Mutations in an antibody Fv modelled against a phage gp6-like head-tail connector protein

The target is a phage gp6-like head-tail connector protein, with the sequence: MENENIKSIVEEVKEYLNITWIEEDAKIEKMVVRGINYLENEIAGIALDFKDNFNRELLFNYCRYVRNNAIEYFEENFSKELFRLQIKSAANEVTKI

The starting Fv, numbered sequentially along each chain, is: VH: QVQLQESGPGLVAPSQSLSITCTVSGFSITKDPFNWVRQPPGKGLEWLGMILIFGAPDYNSALKSRLSISKDNSKSQVFLKMNSLHTDDTARYYCARLRLLDFDYWGQGTTLTVSS VL: DIVLTQSPASLSASVGETVTITCRASGNIDNALAWYQQKQGKSPQLLVYYASYLADGVPSRFSGSGSGTQYSLKINSLQPEDFGSYYCQHLYDVPLTFGGGTKLEIK

Folding the sequences together gives this model.
């Protein structure tokens, strides 16, 4: 279920960001949902598997940039990774047919 | 109708700079990377670099110090600049769209001759 | 940087023959490889993407194959319009390098 995946991702993001308290859980969940939507709809054009380490790491860095008020630099600093995500996603779509 | 059209100076002296413009019509340049490729007379294709959808460039490592690639989304234009030209830079210069897994549209190319 | 070694550099064949052009990558490119045909004085045109998928309008006598580091373009029953140069390109990672090319001449 999508909700279970999001909760698991939120716990991983908290660990990545060294957040041990629960008071920010709703804020982090919104950040995670925003990051997933961005990576799937604006970059890849398809649904993504966040069990994949490359996809997961990219989501974690998105969240880190959002939390540190640096999101305007994310696309520039991760241009190569975002390009690879697009290529990888296109390759996955081709092989499903 | 989809078109990529390169325009440039044609003839340039050594040590000067090149500017080539790729004008794109028939689709938006905001959704796909655009690439520069050159071909010296009688030789193969050499990838020069690209501009990613968010405006970050990446370059052929051997030429990186002399290249600058940029774009203007509002004008539907992609730009190539190359400094410190040598006669070895004589080639036909192409722009090409990267569409997911390949370069699907190429311009006709524009010839640059570097000569005294 | 991934280097593509294309062979042969030139090839002569008769109409009706079958030819194979190879492209070897210096590292795994996971089928992110395209083949292009370039006729004299023209821009390159896509033949094959993702190692084995034909571009729209490309005759079925063309086929691509391979995986990992080794790839091939096969042309069955050569036609007069097939002469020209052929290039492989990988799209696995930047730089998006090309092979050195194969010039195909029809006898």
């Amino acid at each position: 279920m999508e909700n279970e995946n999001i909760k698991s991702i939120v716990e991983e993001v908290k660990e990545y960001l060294n957040i041990t308290w629960i008071e920010e859980d709703a804020k982090i969940e919104k950040m995670v949902v925003r990051g997933i939507n961005y990576l799937e709809n604006e970059i890849a054009g398809i649904a993504l598997d966040f069990k994949d380490n490359f996809n997961r790491e990219l989501l974690f860095n998105y969240c880190r940039y959002v939390r540190n008020n640096a999101i305007e630099y994310f696309e520039e600093n991760f241009s190569k990774e975002l390009f690879r995500l697009q290529i990888k996603s296109a390759a996955n779509e081709v092989t499903k047919i | 109708q989809v078109q990529l059209q390169e325009s440039g100076p044609g003839l340039v002296a050594p040590s000067q700079s090149l500017s080539i413009t790729c004008t794109v019509s028939g689709f938006s340049i905001t959704k796909d990377p655009f690439n520069w490729v050159r071909q010296p007379p009688g030789k193969g294709l050499e990838w020069l670099g690209m501009i990613l959808i968010f405006g970050a460039p990446d370059y052929n490592s051997a030429l990186k110090s002399r290249l600058s690639i940029s774009k203007d989304n509002s004008k539907s234009q992609v730009f190539l600049k190359m400094n410190s030209l040598h006669t070895d830079d004589t080639a036909r210069y192409y722009c090409a769209r990267l569409r997911l897994l390949d370069f699907d549209y190429w311009g006709q190319g524009t010839t640059l001759t570097v000569s005294s | 940087d991934i280097v593509l070694t294309q062979s042969p550099a030139s090839l002569s064949a008769s109409v009706g023959e079958t030819v194979t052009i190879t492209c070897r990558a210096s590292g795994n490119i996971d089928n992110a490889l395209a083949w292009y045909q370039q006729k004299q004085g023209k821009s390159p045109q896509l033949l094959v993407y993702y190692a084995s998928y034909l571009a729209d309008g490309v005759p079925s006598r063309f086929s691509g194959s391979g995986s990992g580091t080794q790839y091939s373009l096969k042309i069955n029953s050569l036609q007069p319009e097939d002469f020209g140069s052929y290039y492989c390109q990988h799209l696995y990672d930047v730089p998006l390098t090309f092979g050195g090319g194969t010039k195909l001449e029809i006898k």

All structures and binding effects described here are computed, and none has been measured.

Round 1 puts serine in place of light-chain Tyr53 and histidine in place of light-chain Tyr92. The starting design has no reliable pose, so neither tyrosine has assignable contacts. In the computational screen, the pair is predicted to weaken binding. The pose remains uncertain and offers no explanation, and the starting design stays as the parent sequence.

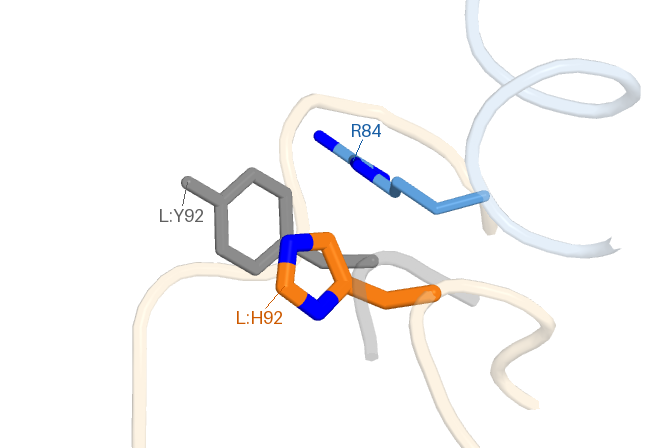
Histidine in place of light-chain Tyr92 is shown with target Arg84, with the old side chain gray, the new one orange and the target's residues blue. The close-ups each come from a single predicted structure, whose polar contacts are dashed; some don't hold up in repeat predictions, and the text doesn't count them.

Round 2 puts glutamate in place of heavy-chain Asp58, whose contacts are likewise undefined. With glutamate installed, the Fv is expected to be a superior binder. A credible pose emerges, with Glu58 hydrogen-bonding to target Ser79 and packing against Ser79 and Lys80. The extra methylene probably brings the carboxylate within reach of this polar patch. The mutation enters the parent sequence.

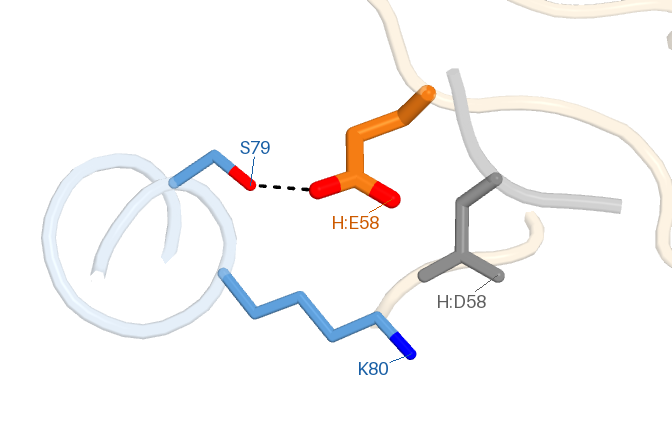
Glutamate in place of heavy-chain Asp58 is shown with target Ser79 and Lys80.

Round 3 puts phenylalanine in place of light-chain Tyr92, which rests against target Arg84, and glutamine in place of light-chain Asp93, which grazes it. Predicted affinity improves on the parent sequence. Phe92 keeps the packing and adds a backbone hydrogen bond to Arg84, while Gln93 brushes target Phe83 and Arg84. Heavy-chain Glu58 trades its packing on target Lys80 for a salt bridge. The new polar bonds may explain the gain, which cannot be assigned to either mutation alone. Both are carried forward.

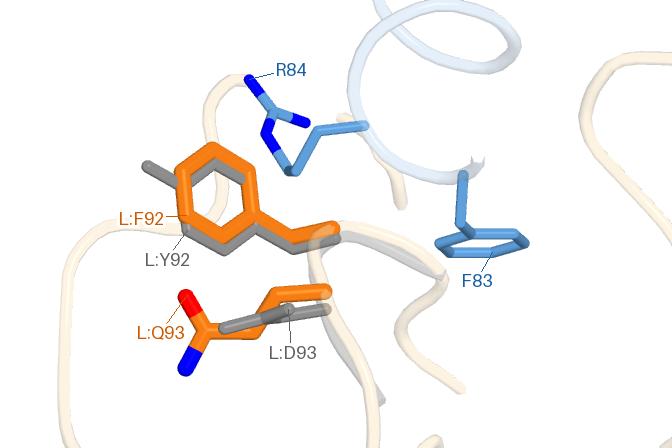
Phenylalanine in place of light-chain Tyr92 and glutamine in place of light-chain Asp93 are shown with target Phe83 and Arg84.

Round 4 puts methionine in place of heavy-chain Leu101 and phenylalanine in place of light-chain Tyr50. The leucine lies against target Ile87, Ala90 and Val94, and the tyrosine against target Ala91, Val94 and Thr95. The pair leaves the Fv a much weaker binder in the model, with no dependable pose. This largely nonpolar stretch of helix may need leucine's shape, tyrosine's hydroxyl or both. Neither mutation is kept.

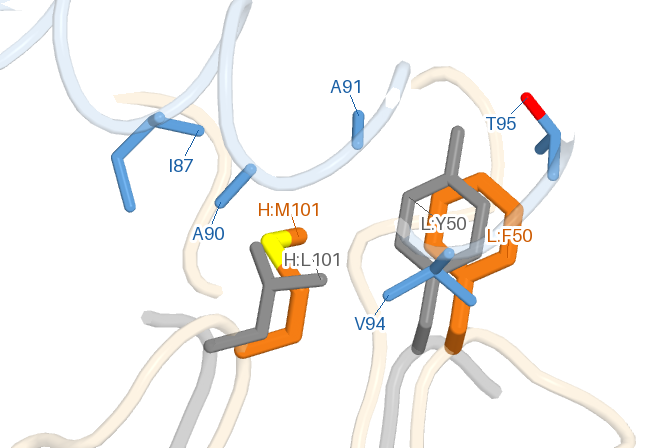
Methionine in place of heavy-chain Leu101 and phenylalanine in place of light-chain Tyr50 are shown with target Ile87, Ala90, Ala91, Val94 and Thr95.

Round 5 puts valine in place of heavy-chain Ile53, which skims target Glu42 and Gln86, and isoleucine in place of heavy-chain Glu58, the partner of target Ser79 and Lys80. This form is predicted to grip the target less tightly. Val53 grazes only Gln86. Ile58 still packs on Ser79 but can make neither the hydrogen bond nor the salt bridge, a likely cost that new packing of light-chain Val94 on Lys80 apparently does not offset. The parent sequence stands.

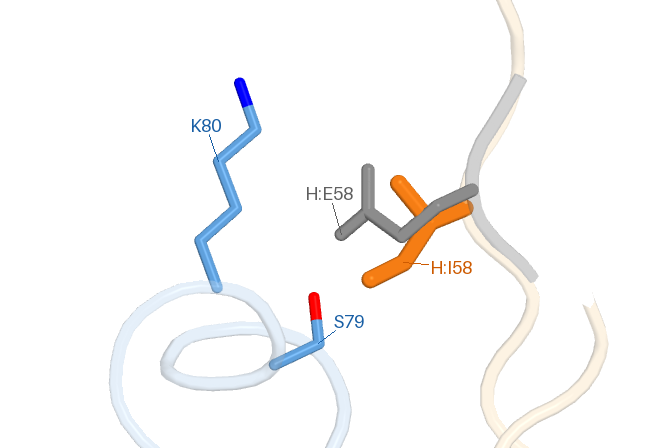
Isoleucine in place of heavy-chain Glu58 is shown with target Ser79 and Lys80.

Round 6 puts alanine in place of light-chain Val94, which packs against target Phe83. The mutation is computed to weaken binding greatly. Ala94 only brushes target Lys80. Heavy-chain Phe54 loses target Leu82, light-chain Tyr50 loses target Val94, and light-chain Phe92 loses its hydrogen bond, although light-chain Asp30 gains a salt bridge to target Arg84. Such scattered changes suggest that, in this parent, the valine helps seat the whole Fv. It is retained.

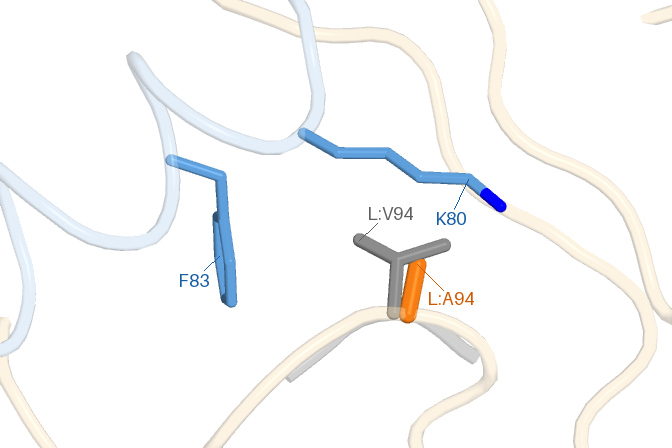
Alanine in place of light-chain Val94 is shown with target Lys80 and Phe83.

Round 7 puts tryptophan in place of heavy-chain Phe54, which packs on target Ile43, Glu75, Ser79 and Leu82. It also puts phenylalanine in place of light-chain Tyr50, isoleucine in place of light-chain Val94 and phenylalanine in place of light-chain Leu96. The tyrosine covers target Ala91, Val94 and Thr95, and the other two meet target Phe83. With all four installed, the Fv is expected to be a far inferior binder. No reliable pose survives. Three larger side chains may crowd the interface, and Phe50 recurs from round 4, but no single cause is isolated. All four are dropped.

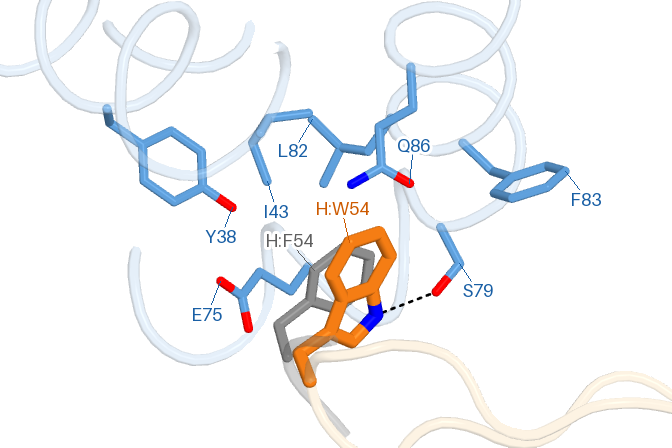
Tryptophan in place of heavy-chain Phe54 is shown with target Tyr38, Ile43, Glu75, Ser79, Leu82, Phe83 and Gln86.

Round 8 puts valine in place of heavy-chain Leu100, which sits against target Ala90. Predicted affinity declines sharply from the parent sequence, and the pose becomes uncertain. That small contact hardly explains so large an effect, though valine's branching next to the backbone might distort the CDR-H3 loop. The leucine stays.

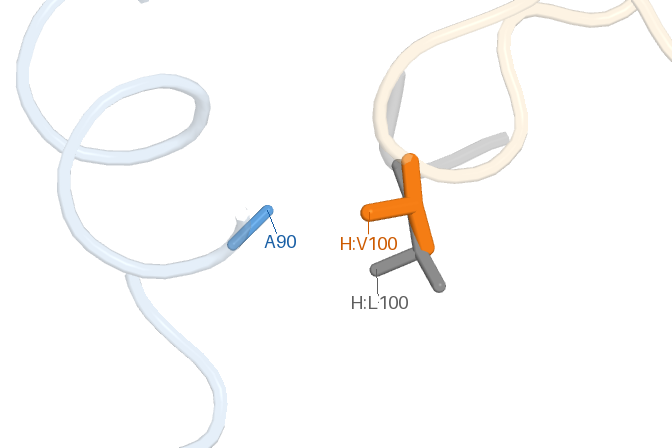
Valine in place of heavy-chain Leu100 is shown with target Ala90.

Round 9 puts tyrosine in place of heavy-chain Phe54, which spans target Ile43, Glu75, Ser79 and Leu82, and glycine in place of heavy-chain Leu98, which packs on target Phe83. The pair leaves the Fv a weaker binder in the model. Tyr54 keeps only Ile43 and Glu75, and Gly98 makes no lasting contact. Heavy-chain Leu100 picks up Phe83 and Gln86 of the target, while neighboring Leu101 loses target Ile87. A poorly accommodated hydroxyl or the missing leucine side chain could be responsible. Neither mutation is kept.

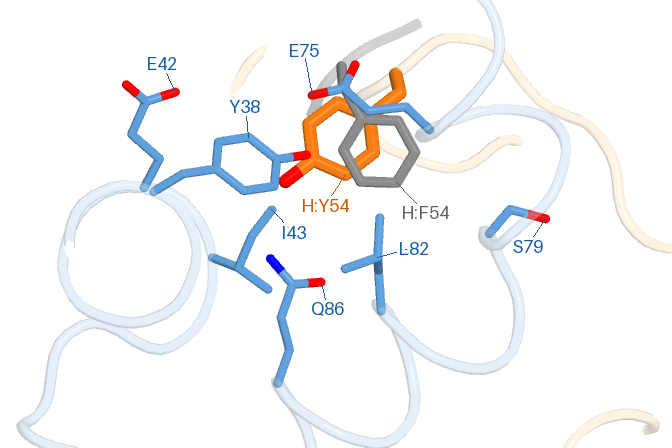
Tyrosine in place of heavy-chain Phe54 is shown with target Tyr38, Glu42, Ile43, Glu75, Ser79, Leu82 and Gln86.

Round 10 puts glutamine in place of heavy-chain Pro33, which grazes target Gln86, and aspartate in place of light-chain Tyr53, which packs on target Val94. This form is predicted to grip the target about as tightly. Gln33 hydrogen-bonds to Gln86, but Asp53 scarcely reaches the valine, and light-chain Tyr49 loses contact with it. A polar gain and a nonpolar loss may cancel. The parent sequence is unchanged.

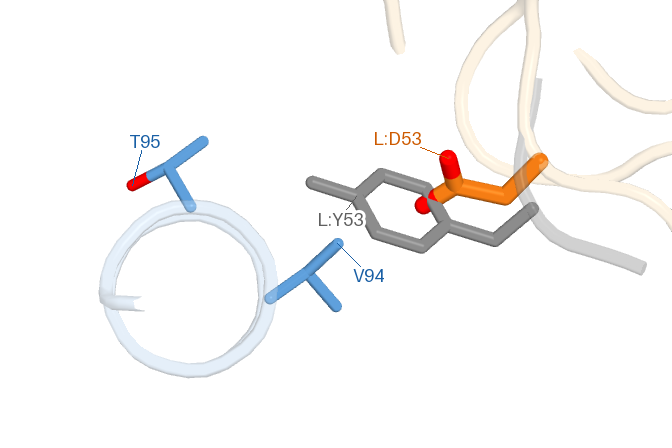
Aspartate in place of light-chain Tyr53 is shown with target Val94 and Thr95.

Round 11 puts asparagine in place of heavy-chain Pro33, again starting from light contact with target Gln86. The screen predicts that this strengthens binding. Asn33 hydrogen-bonds to Gln86, which proline's side chain cannot do. With no other mutation present, this pairing of amides is the likely source of the gain. Asn33 joins the parent sequence.

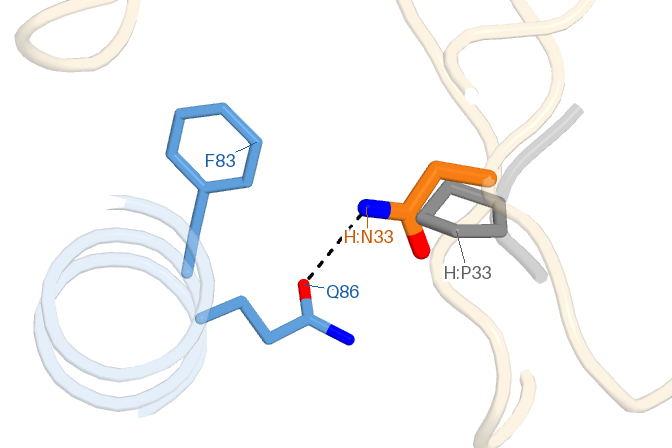
Asparagine in place of heavy-chain Pro33 is shown with target Phe83 and Gln86.

Round 12 puts tryptophan in place of light-chain Gln93, which in the current parent packs on target Arg84. With tryptophan installed, the Fv is expected to be a roughly equivalent binder. Trp93 spreads over target Lys80, Glu81 and Arg84, light-chain Asp30 forms a salt bridge to Arg84, and heavy-chain Leu101 reaches target Ala91. The added contacts bring no evident benefit, perhaps because covering charged residues costs them hydration. The glutamine stays.

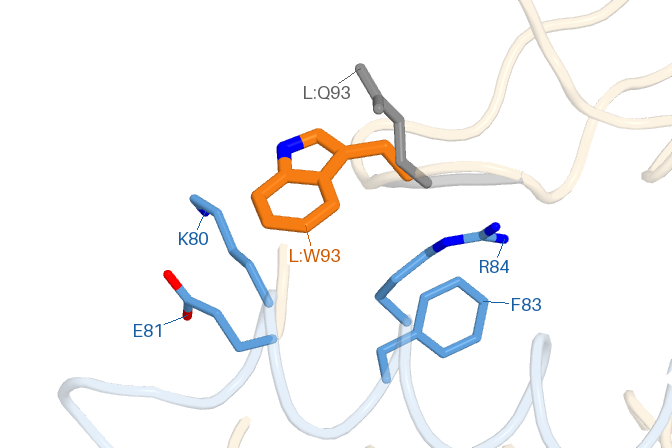
Tryptophan in place of light-chain Gln93 is shown with target Lys80, Glu81, Phe83 and Arg84.

Round 13 puts valine in place of heavy-chain Ile53, which skims target Glu42 and Gln86, and alanine in place of light-chain Gln93, which lies against target Arg84. Predicted affinity shows no real departure from the parent sequence. Val53 grazes Gln86, and Ala93 grazes target Phe83 and Arg84. Neither parent side chain seems to contribute much, which points to the loss of Glu58 as the cause of the decline in round 5. Neither mutation is adopted.

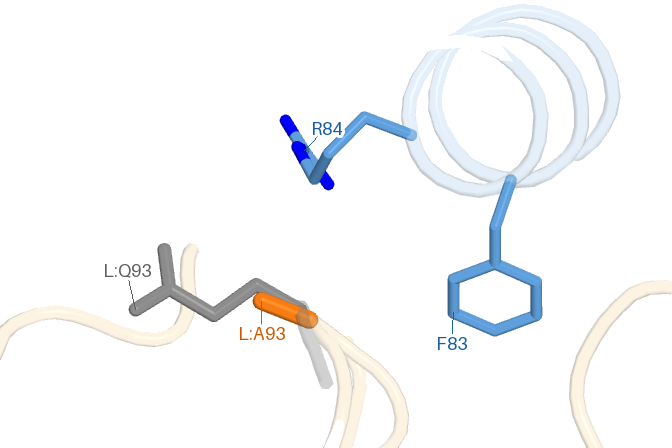
Alanine in place of light-chain Gln93 is shown with target Phe83 and Arg84.

Round 14 puts leucine in place of heavy-chain Phe54, which contacts target Ile43, Glu75, Ser79 and Leu82. The mutation leaves the Fv a weaker binder in the model. Leu54 keeps Glu75 and meets target Tyr38 but gives up the other partners. Together with the tyrosine and tryptophan variants, this suggests a site suited to the size and flat, nonpolar ring of phenylalanine. Phe54 is retained.

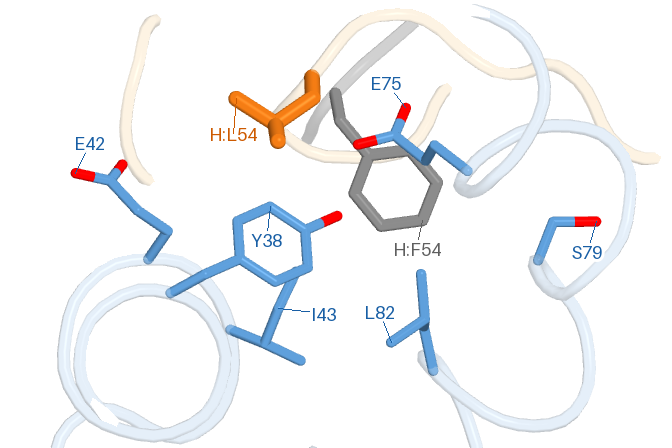
Leucine in place of heavy-chain Phe54 is shown with target Tyr38, Glu42, Ile43, Glu75, Ser79 and Leu82.

Round 15 puts asparagine in place of heavy-chain Ile53, glycine in place of heavy-chain Leu100, arginine in place of light-chain Tyr53 and alanine in place of light-chain Val94. On the target, the isoleucine skims Glu42 and Gln86, while the others pack on Ala90, Val94 and Phe83, respectively. This form is predicted to grip the target more tightly. Asn53 hydrogen-bonds to Gln86 and the backbone of Glu42. Arg53 keeps the packing on target Val94 and adds a hydrogen bond to its backbone. Gly100 only brushes target Ile87 and Ala90, and Ala94 only brushes target Lys80 and Phe83. The new hydrogen bonds may outweigh the lost packing, even though Ala94 alone was predicted to be very costly, but no individual contribution is isolated. All four are carried forward.

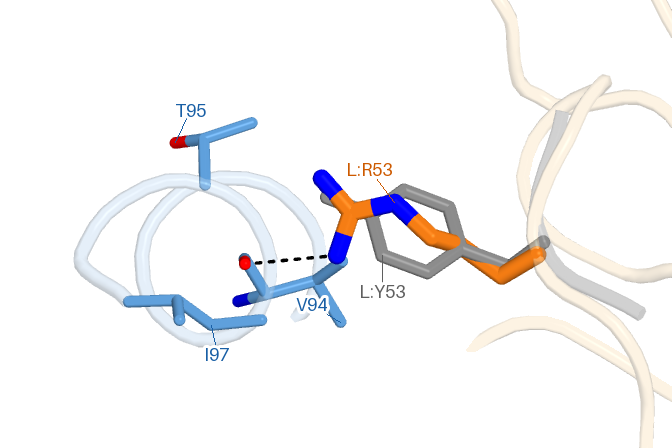
Arginine in place of light-chain Tyr53 is shown with target Val94, Thr95 and Ile97.

The round 15 design is the best overall, with a confidently modelled interface and far better predicted binding than the start. It carries heavy-chain Asn33, Asn53, Glu58 and Gly100, and light-chain Arg53, Phe92, Gln93 and Ala94.

Its sequence is: VH: QVQLQESGPGLVAPSQSLSITCTVSGFSITKDNFNWVRQPPGKGLEWLGMILNFGAPEYNSALKSRLSISKDNSKSQVFLKMNSLHTDDTARYYCARLRGLDFDYWGQGTTLTVSS VL: DIVLTQSPASLSASVGETVTITCRASGNIDNALAWYQQKQGKSPQLLVYYASRLADGVPSRFSGSGSGTQYSLKINSLQPEDFGSYYCQHLFQAPLTFGGGTKLEIK

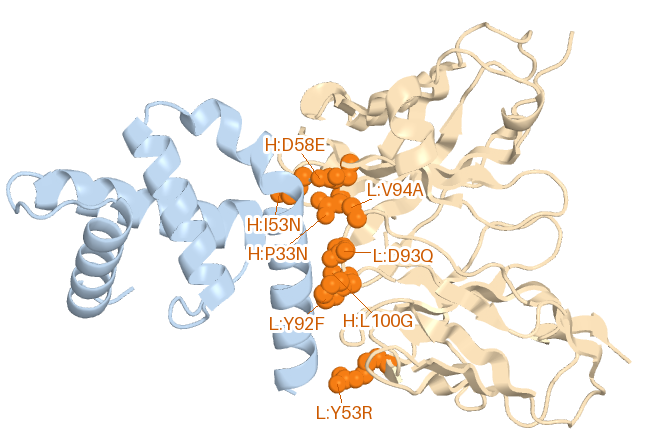
The final complex is shown with the target pale blue, the binder pale orange and the side chains that differ from the start as orange spheres.

The predictions favor nonpolar cover along the target's helical face. Heavy-chain Met50, Leu52 and Leu98 and light-chain Leu96 surround target Phe83, and heavy-chain Phe54 fits among target Ile43, Glu75, Ser79 and Leu82. Heavy-chain Leu101 and light-chain Tyr50 cover the stretch from target Ile87 to Thr95.

They also favor polar partners of suitable length: glutamate at heavy-chain 58 for target Ser79 and Lys80, and asparagine at heavy-chain 33 for target Gln86. Asparagine at heavy-chain 53, arginine at light-chain 53 and phenylalanine at light-chain 92 add hydrogen bonds, though each is supported only in combination. Light-chain 93 tolerates both small and large side chains.

The predictions argue against replacing heavy-chain Phe54, removing the carboxylate at heavy-chain 58 or placing valine at heavy-chain 100. Phenylalanine at light-chain 50 is suspect but never tested alone, and alanine at light-chain 94 is favored only alongside the other round 15 mutations.